Designing a nanobody against a Rhizobium RelE/ParE family toxin

The target is a type II toxin-antitoxin system RelE/ParE family toxin from Rhizobium.

Target sequence: MIALEFDKRFRKAVIALDDESRRRAQKALKLFMENPRHPSLNFEVVLSSANYFTILVDRSRRILLEAIDVKIYRVFDIGSHDYIYRKYG

Starting nanobody, numbered sequentially along the chain: QVQLVESGGGLVQAGGSLRLSCAASGFTFSDYVMRWYRQAPGKEREWVAAIDSDDDDTYYADSVKGRFTISRDNAKNTVYLQMNSLKPEDTAVYYCNVLLVTRTTFGDDYWGQGTQVTVSA

Structure prediction before any mutation:
């Protein structure tokens, strides 16, 4: 099972999420820990040299992940597709 | 058991002030983000303000910036909302909330029972 560490940037971003967006993010991360290849997550590389990946939260939002060890990911940020790829791609 | 108890609501004239309090127990108060929400009749609950645990950074919805101030007293396990220049559209039930997010946890949040604020014209 994958372990997660929540970066301070992600933790601050969660402050402003509405209840529904927060629940969707929690659901996506739980599914990622259990089955990172689940089709609904669209788990994909953003920048391989930095080990940056995304998963889908919903139609408009992605979570940015960094692979930091075998089965350990840091949850860095959440935002729109364009925001995430502009900032970390 | 997490408990949040709001107080300080009431009836106030437009332009007036109120100070809400939220007494917290059942968790290490100083470790967590505390938030205020409100819900007017027939509307969805909306975020109002938050105060971070790390450096007491404060965050506000645009509709209340410059009028409301969130603060916390970790010795009393209490978060406050000072509401100034109140308007009729601020009329709502105000809820205290704790968000259980840490370096290793992305948990649920907990809500108080709410305190009614009514602002008359």
């Amino acid at each position: 099972m994958i372990a997660l560490e929540f970066d301070k940037r992600f933790r601050k971003a969660v402050i402003a999420l509405d209840d529904e967006s927060r629940r969707r993010a929690q659901k996506a991360l739980k599914l990622f820990m259990e089955n990172p290849r689940h089709p609904s997550l669209n788990f994909e590389v953003v920048l391989s040299s930095a080990n940056y990946f995304t998963i889908l939260v919903d139609r408009s939002r992605r979570i940015l992940l960094e692979a930091i060890d075998v089965k350990i990911y840091r949850v860095f940020d959440i935002g729109s597709h364009d925001y995430i790829y502009r900032k970390y791609g | 058991q997490v408990q949040l108890v709001e107080s300080g609501g009431g009836l106030v004239q437009a332009g007036g002030s109120l100070r809400l309090s939220c007494a917290a127990s059942g968790f290490t108060f100083s470790d967590y983000v505390m938030r205020w929400y409100r819900q007017a009749p027939g509307k969805e609950r909306e975020w109002v303000a938050a105060i971070d645990s790390d450096d007491d950074d404060t965050y506000y919805a645009d509709s209340v910036k410059g009028r409301f101030t969130i603060s916390r007293d970790n010795a009393k396990n209490t978060v406050y909302l000072q509401m100034n220049s109140l308007k009729p559209e601020d009329t709502a039930v105000y809820y205290c909330n704790v968000l259980l997010v840490t370096r290793t946890t992305f948990g649920d949040d907990y809500w108080g029972q709410g305190t009614q604020v009514t602002v008359s014209a």

All structures are computed, and every change in binding is a model's prediction for that variant rather than a measurement.

Q: Is it true that swapping in R35Y and Y59K together would leave binding unaffected?

A: No, predicted binding drops. In the starting binder, R35 in CDR1 hydrogen-bonds to the backbone of target I15, and Y59 in CDR2 packs against that isoleucine. The variant cannot be placed reliably on the target, so its contacts are unknown, and neither swap can be blamed alone.

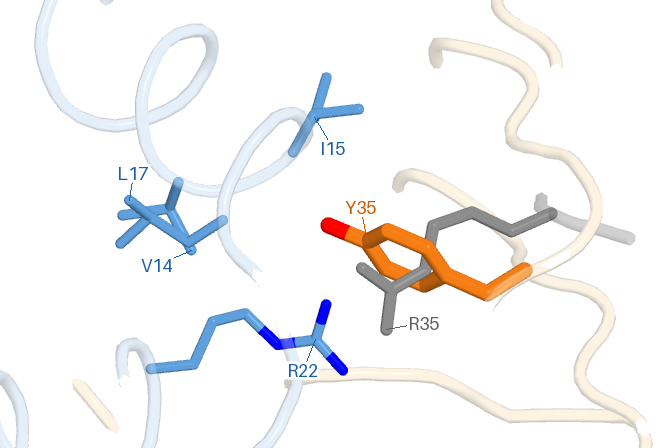
R35Y near target V14, I15, L17 and R22, with the old side chain gray, the new one orange and target residues blue. Dashes in these pictures mark polar contacts in a single prediction; a bond that most other predictions lack is treated as absent in the text.

Q: Can you tell me whether V33T in CDR1 improves or worsens binding?

A: Neither; it looks neutral in the model. Threonine is branched like valine and rests on target I15 just as valine does, which may be why its hydroxyl is tolerated. The binder keeps V33.

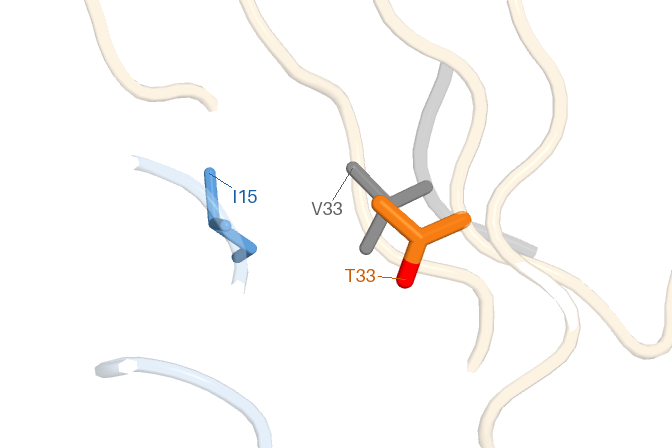
V33T beside target I15.

Q: Does Y59I improve binding, or is it a liability?

A: Neither; it is predicted to be neutral. Isoleucine takes over the tyrosine's packing on target I15, suggesting that this contact needs only a nonpolar surface. Y59 stays.

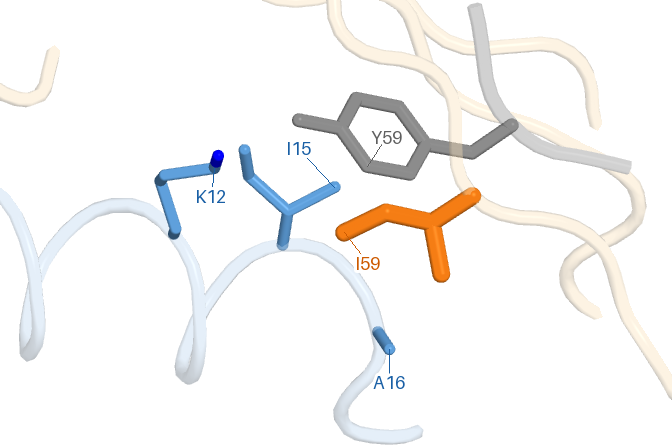
Y59I with target K12, I15 and A16.

Q: Is L100Q in CDR3 harmful or helpful?

A: Helpful, the prediction says, and it becomes the working design. Neither leucine nor glutamine touches the target consistently, but the neighboring binder residue V101 gains packing on target V14. Any benefit is probably indirect, perhaps through how the loop settles.

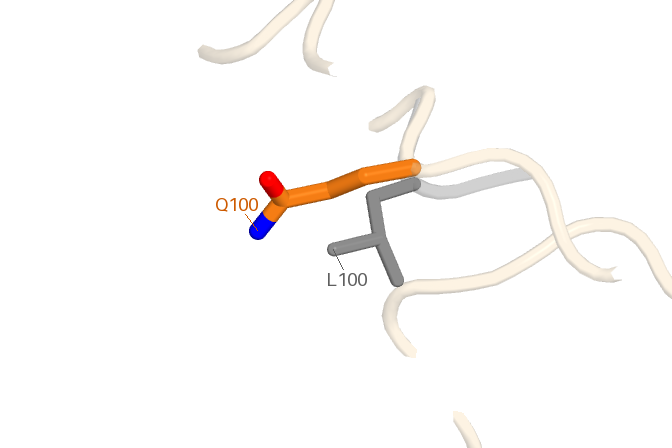
L100Q, with no target residue close enough to draw.

Q: Is the R35G variant predicted to improve on the working design?

A: No, they are roughly equal, so R35 remains. Glycine gives up the hydrogen bond to the backbone of target I15, and the binder's D52 and Y59 release target K12. Meanwhile its Y37 and N97 hydrogen-bond to target R22 and its R45 pairs with target D19, which may compensate.

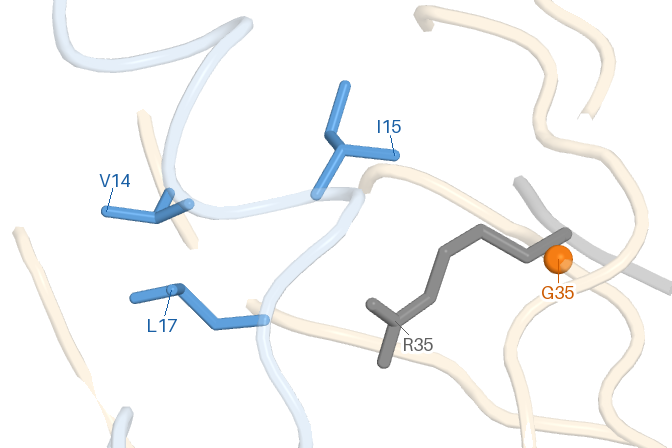
R35G near target V14, I15 and L17.

Q: Would G107D in CDR3 leave binding unaffected?

A: Yes, the model finds it essentially unaffected. Aspartate keeps glycine's hydrogen bond to target Q26, which comes from the backbone and needs no particular side chain. The swap is not carried forward.

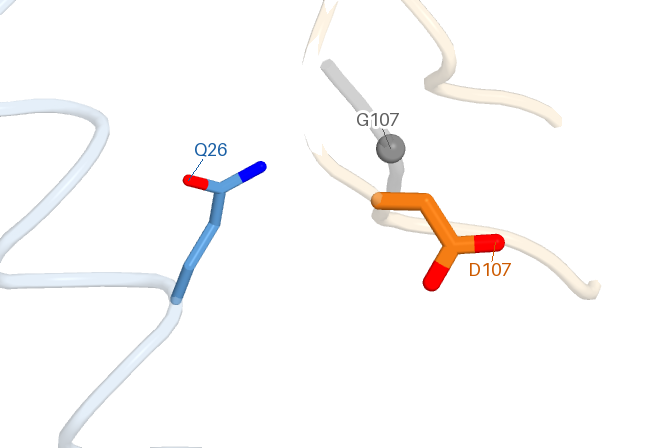
G107D beside target Q26.

Q: Do D54Y and V101L together improve or worsen binding?

A: They improve predicted binding, and both join the working design. In CDR2, Y54 packs against target R11 where D54 formed a salt bridge, and the binder's D52 now pairs with that arginine. Binder D52 and D57 also move from target K12 to K8. In CDR3, V101 lay on target R11 and V14; the longer leucine packs on F6 and R11 and adds a backbone hydrogen bond to R11. Covering the arginine while still balancing its charge plausibly helps, though the credit cannot be divided.

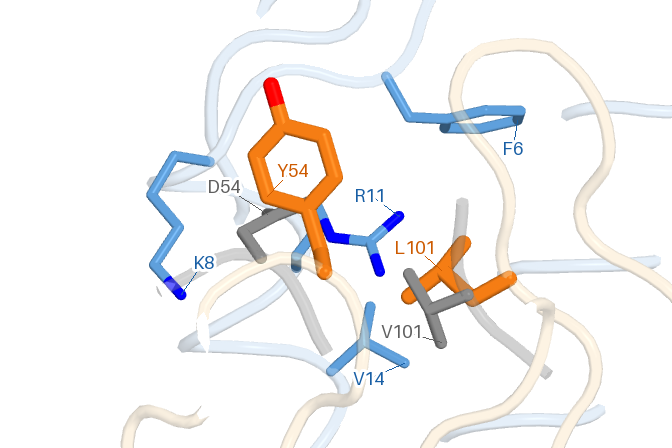
V101L and D54Y with target F6, K8, R11 and V14.

Q: On this working design, is Y59I an asset or a liability?

A: A liability, according to the model, so Y59 stays. The tyrosine now hydrogen-bonds to target K8 and packs on K12 and I15, whereas isoleucine only grazes I15. Binder W47 also loses its contact with target I15. The earlier neutral swap probably costs more here because the tyrosine is doing more.

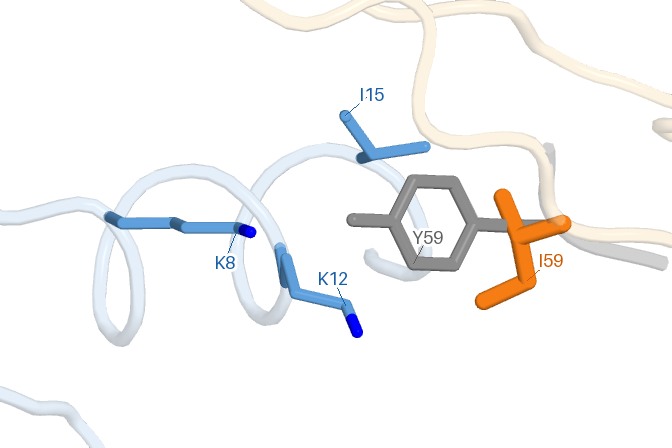
Y59I with target K8, K12 and I15.

Q: Is F106L in CDR3 harmful or helpful?

A: It is predicted to help, and the working design takes it on. Phenylalanine sits among target F6, F10, V14, R22, Q26 and L29, a largely nonpolar pocket lined mostly by helical residues. Leucine keeps most of this packing, trading L29 for A25. Binder G107 gains a backbone hydrogen bond to target R22, and binder D108 hydrogen-bonds to target Q26. The smaller side chain may let the loop seat more closely.

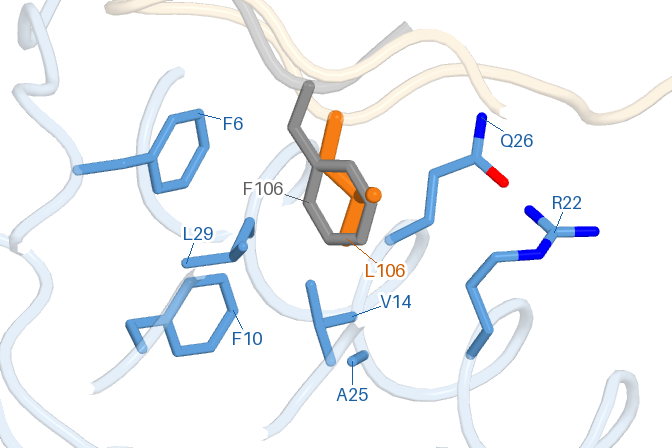
F106L among target F6, F10, V14, R22, A25, Q26 and L29.

Q: Is T105L, next along the loop, predicted to be an improvement?

A: No, it comes out about level. Threonine and leucine both merely brush target F6, so the extra nonpolar bulk seems to find little to cover. T105 is kept.

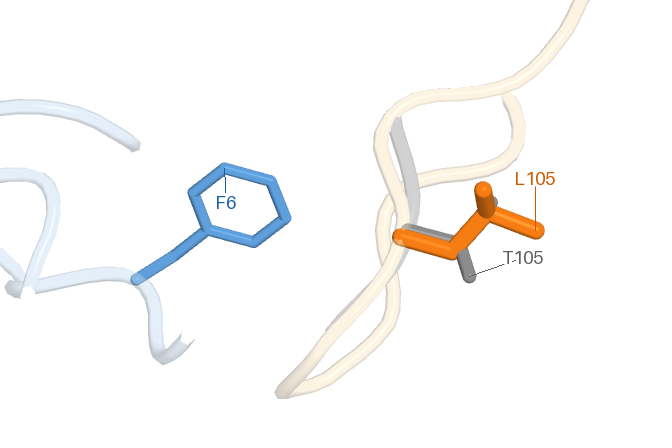
T105L near target F6.

Q: Is it true that L101F would make no difference to binding?

A: Yes, essentially none is predicted. Phenylalanine keeps leucine's contacts with target F6, R11 and V14 and reaches F10 too. However, binder G107 and D108 lose their hydrogen bonds to target R22 and Q26, while binder L106 gains a backbone bond to Q26 and leaves A25. The changes may cancel, and L101 stays.

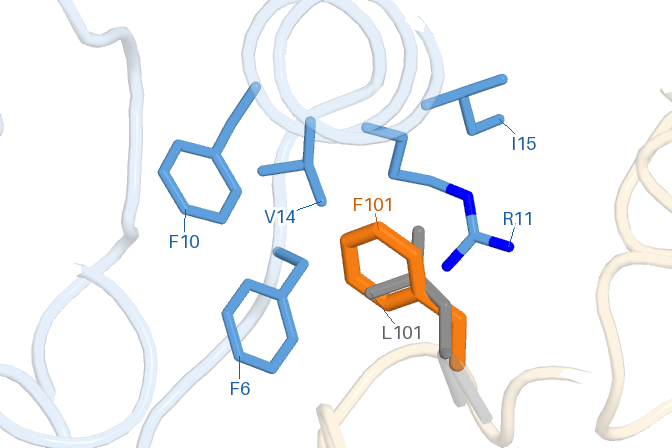
L101F with target F6, F10, R11, V14 and I15.

Q: Can you tell me whether G107Q improves or worsens binding?

A: It worsens predicted binding sharply and is dropped. The backbone hydrogen bond moves from target R22 to Q26, and binder L106 slips off target A25. Similar changes accompanied L101F harmlessly, so they hardly explain the size of the loss. The loop may now need a backbone shape that glycine adopts most easily.

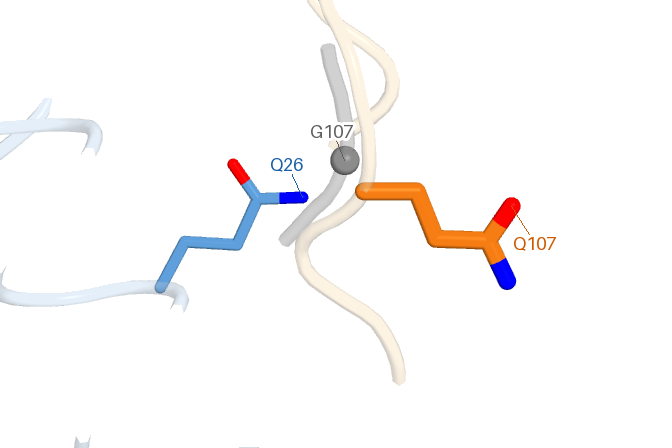
G107Q beside target Q26.

Q: Does R35Q improve binding, or is it a liability?

A: Neither; the prediction is neutral, and R35 stays. Glutamine loses the hydrogen bond to the backbone of target I15 but removes a positive charge from beside target R22, to which binder Y37 now hydrogen-bonds. The arginine's benefit and cost may roughly balance.

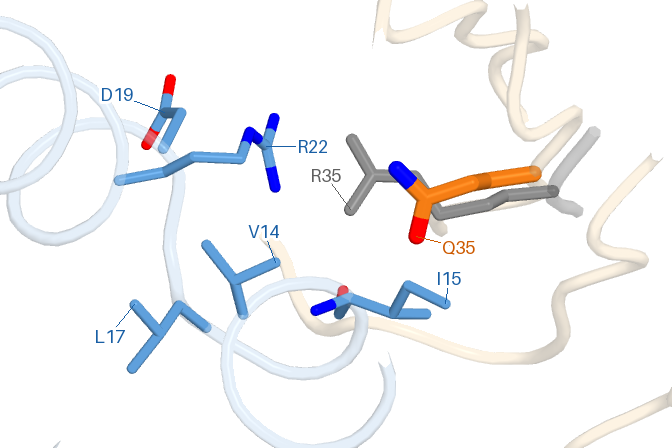
R35Q with target V14, I15, L17, D19 and R22.

Q: Is the pair Y59K and L99T harmful or helpful?

A: Harmful in the model, so neither is kept. In CDR3, threonine retains leucine's packing on target R22 and adds a hydrogen bond. Lysine, though, loses the tyrosine's hold on target K8 and K12 and scarcely reaches I15, while binder D55 and D57 lose their salt bridges to K8. A positive charge near the target's lysines is a plausible culprit, but this step does not isolate it.

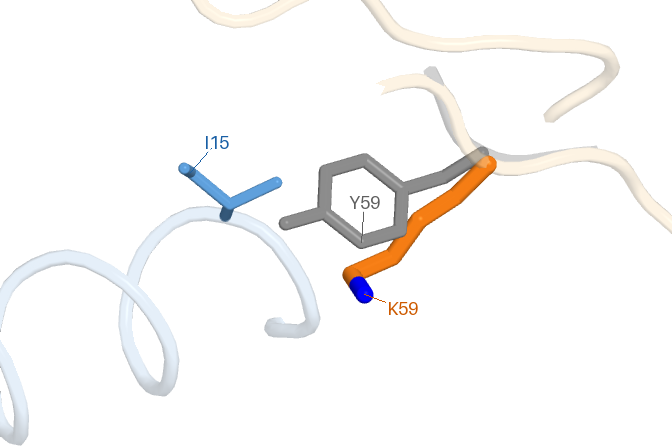
Y59K near target I15, with the old binder laid onto the new pose.

Q: With L106 in place, is G107D predicted to improve on the working design?

A: No, it is a large step backward, and glycine stays. Aspartate forms a salt bridge with target K30, but the backbone bond to target R22 disappears and binder L106 again leaves target A25. The swap was neutral in an earlier design carrying F106, which suggests that the need for glycine depends on the surrounding loop.

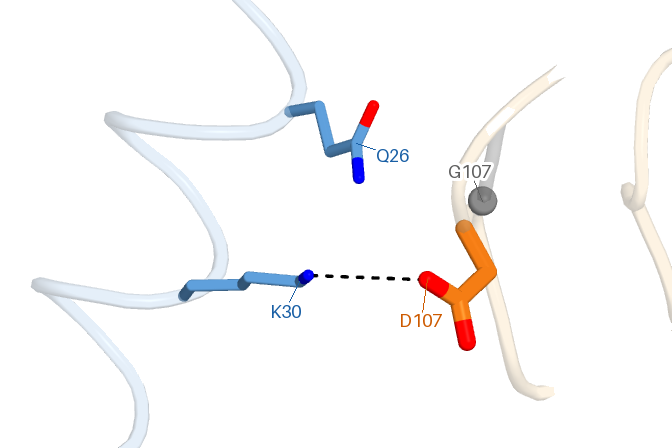
G107D with target Q26 and K30.

Q: Would D109P in CDR3 leave binding unaffected?

A: Yes, predicted binding is about the same. Aspartate pairs with target R22 but also lies near the like-charged target D19. Proline simply packs on R22, shedding both an attraction and a repulsion, perhaps an even trade. D109 remains.

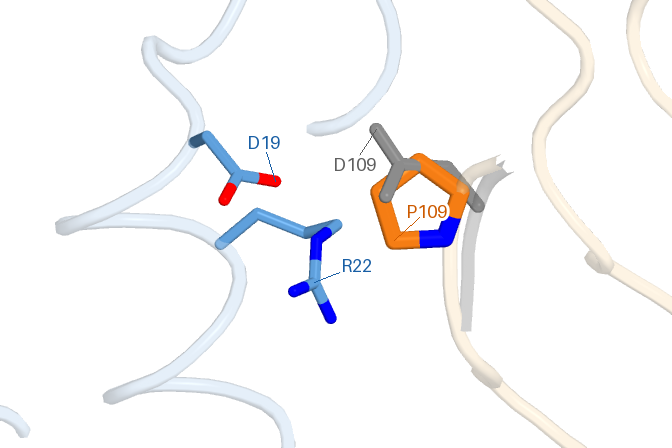
D109P with target D19 and R22.

Q: Does T102Y in CDR3 improve or worsen binding?

A: It makes predicted binding much worse and is discarded. Tyrosine keeps threonine's backbone hydrogen bond to target R11, but binder R103 loses its salt bridge with target E5, and binder G107 its bond to target R22. The bulky ring may disturb the loop.

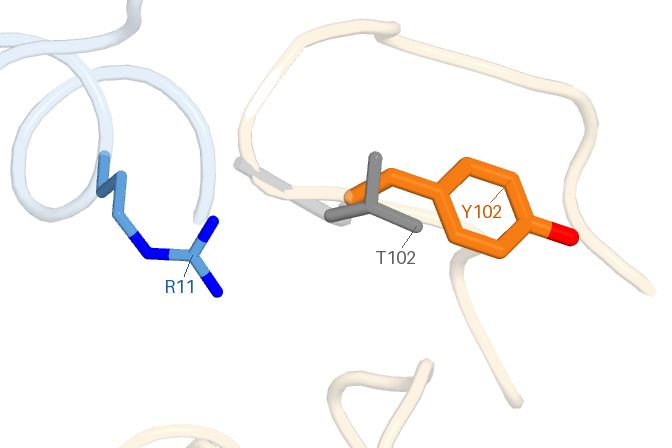
T102Y beside target R11.

Q: Is L106I a gain for binding, or a liability?

A: Neither; it is modelled as neutral, and L106 stays. Isoleucine, similar in size, fills the same pocket and adds a backbone hydrogen bond to target Q26. The binder's links to target E5 and R22 that vanish with T102Y go here too, so losing them cannot fully explain that earlier drop.

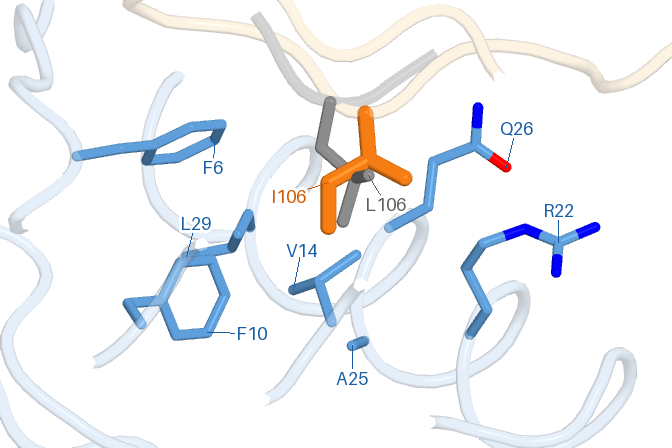
L106I among target F6, F10, V14, R22, A25, Q26 and L29.

Q: Is D55G in CDR2 harmful or helpful?

A: Harmful, by the prediction, so D55 is retained. Aspartate forms a salt bridge with target K8, whereas glycine makes no lasting contact, and binder Y59 loses its hydrogen bond to K8 as well. The acid probably helps hold this lysine against CDR2.

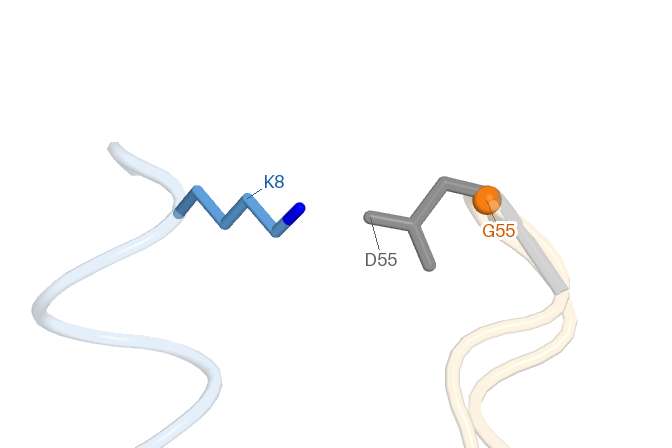
D55G near target K8.

The best design overall carries D54Y, L100Q, V101L and F106L. It is predicted to bind far better than the start, with a confidently modelled interface.

Final sequence: QVQLVESGGGLVQAGGSLRLSCAASGFTFSDYVMRWYRQAPGKEREWVAAIDSYDDDTYYADSVKGRFTISRDNAKNTVYLQMNSLKPEDTAVYYCNVLQLTRTTLGDDYWGQGTQVTVSA

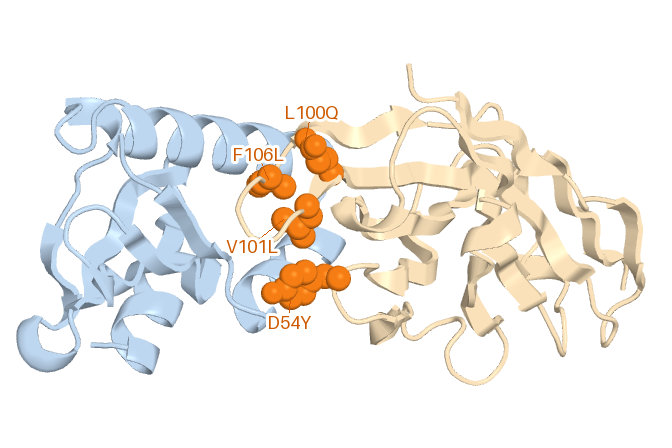
The final complex, with the target pale blue, the binder pale orange and side chains that differ from the start as orange spheres.

For this target, the predictions favor a CDR3 that sets leucine or isoleucine at binder position 106 into the pocket around target F6, F10, V14 and A25, with leucine or phenylalanine at 101 covering target F6, R11 and V14. They also favor glutamine over leucine at 100, without any direct contact. In the final model, binder R103 meets the target's strand through a salt bridge with E5 and a backbone hydrogen bond with F6.

On the target's helical K8, R11, K12 and I15, the predictions favor a CDR2 that mixes acids and tyrosines. Binder D55 and D57 pair with K8 and D52 with R11, while Y54 (tested only alongside V101L) lies on R11 and Y59 spans K8, K12 and I15. Binder positions 33, 35, 105 and 109 tolerate the single swaps tried.

In the final setting, the predictions argue most strongly against replacing binder G107 or putting tyrosine at 102, and also against giving up Y59 or D55. A swap that looks neutral in one design deserves another test once the rest of the binder changes.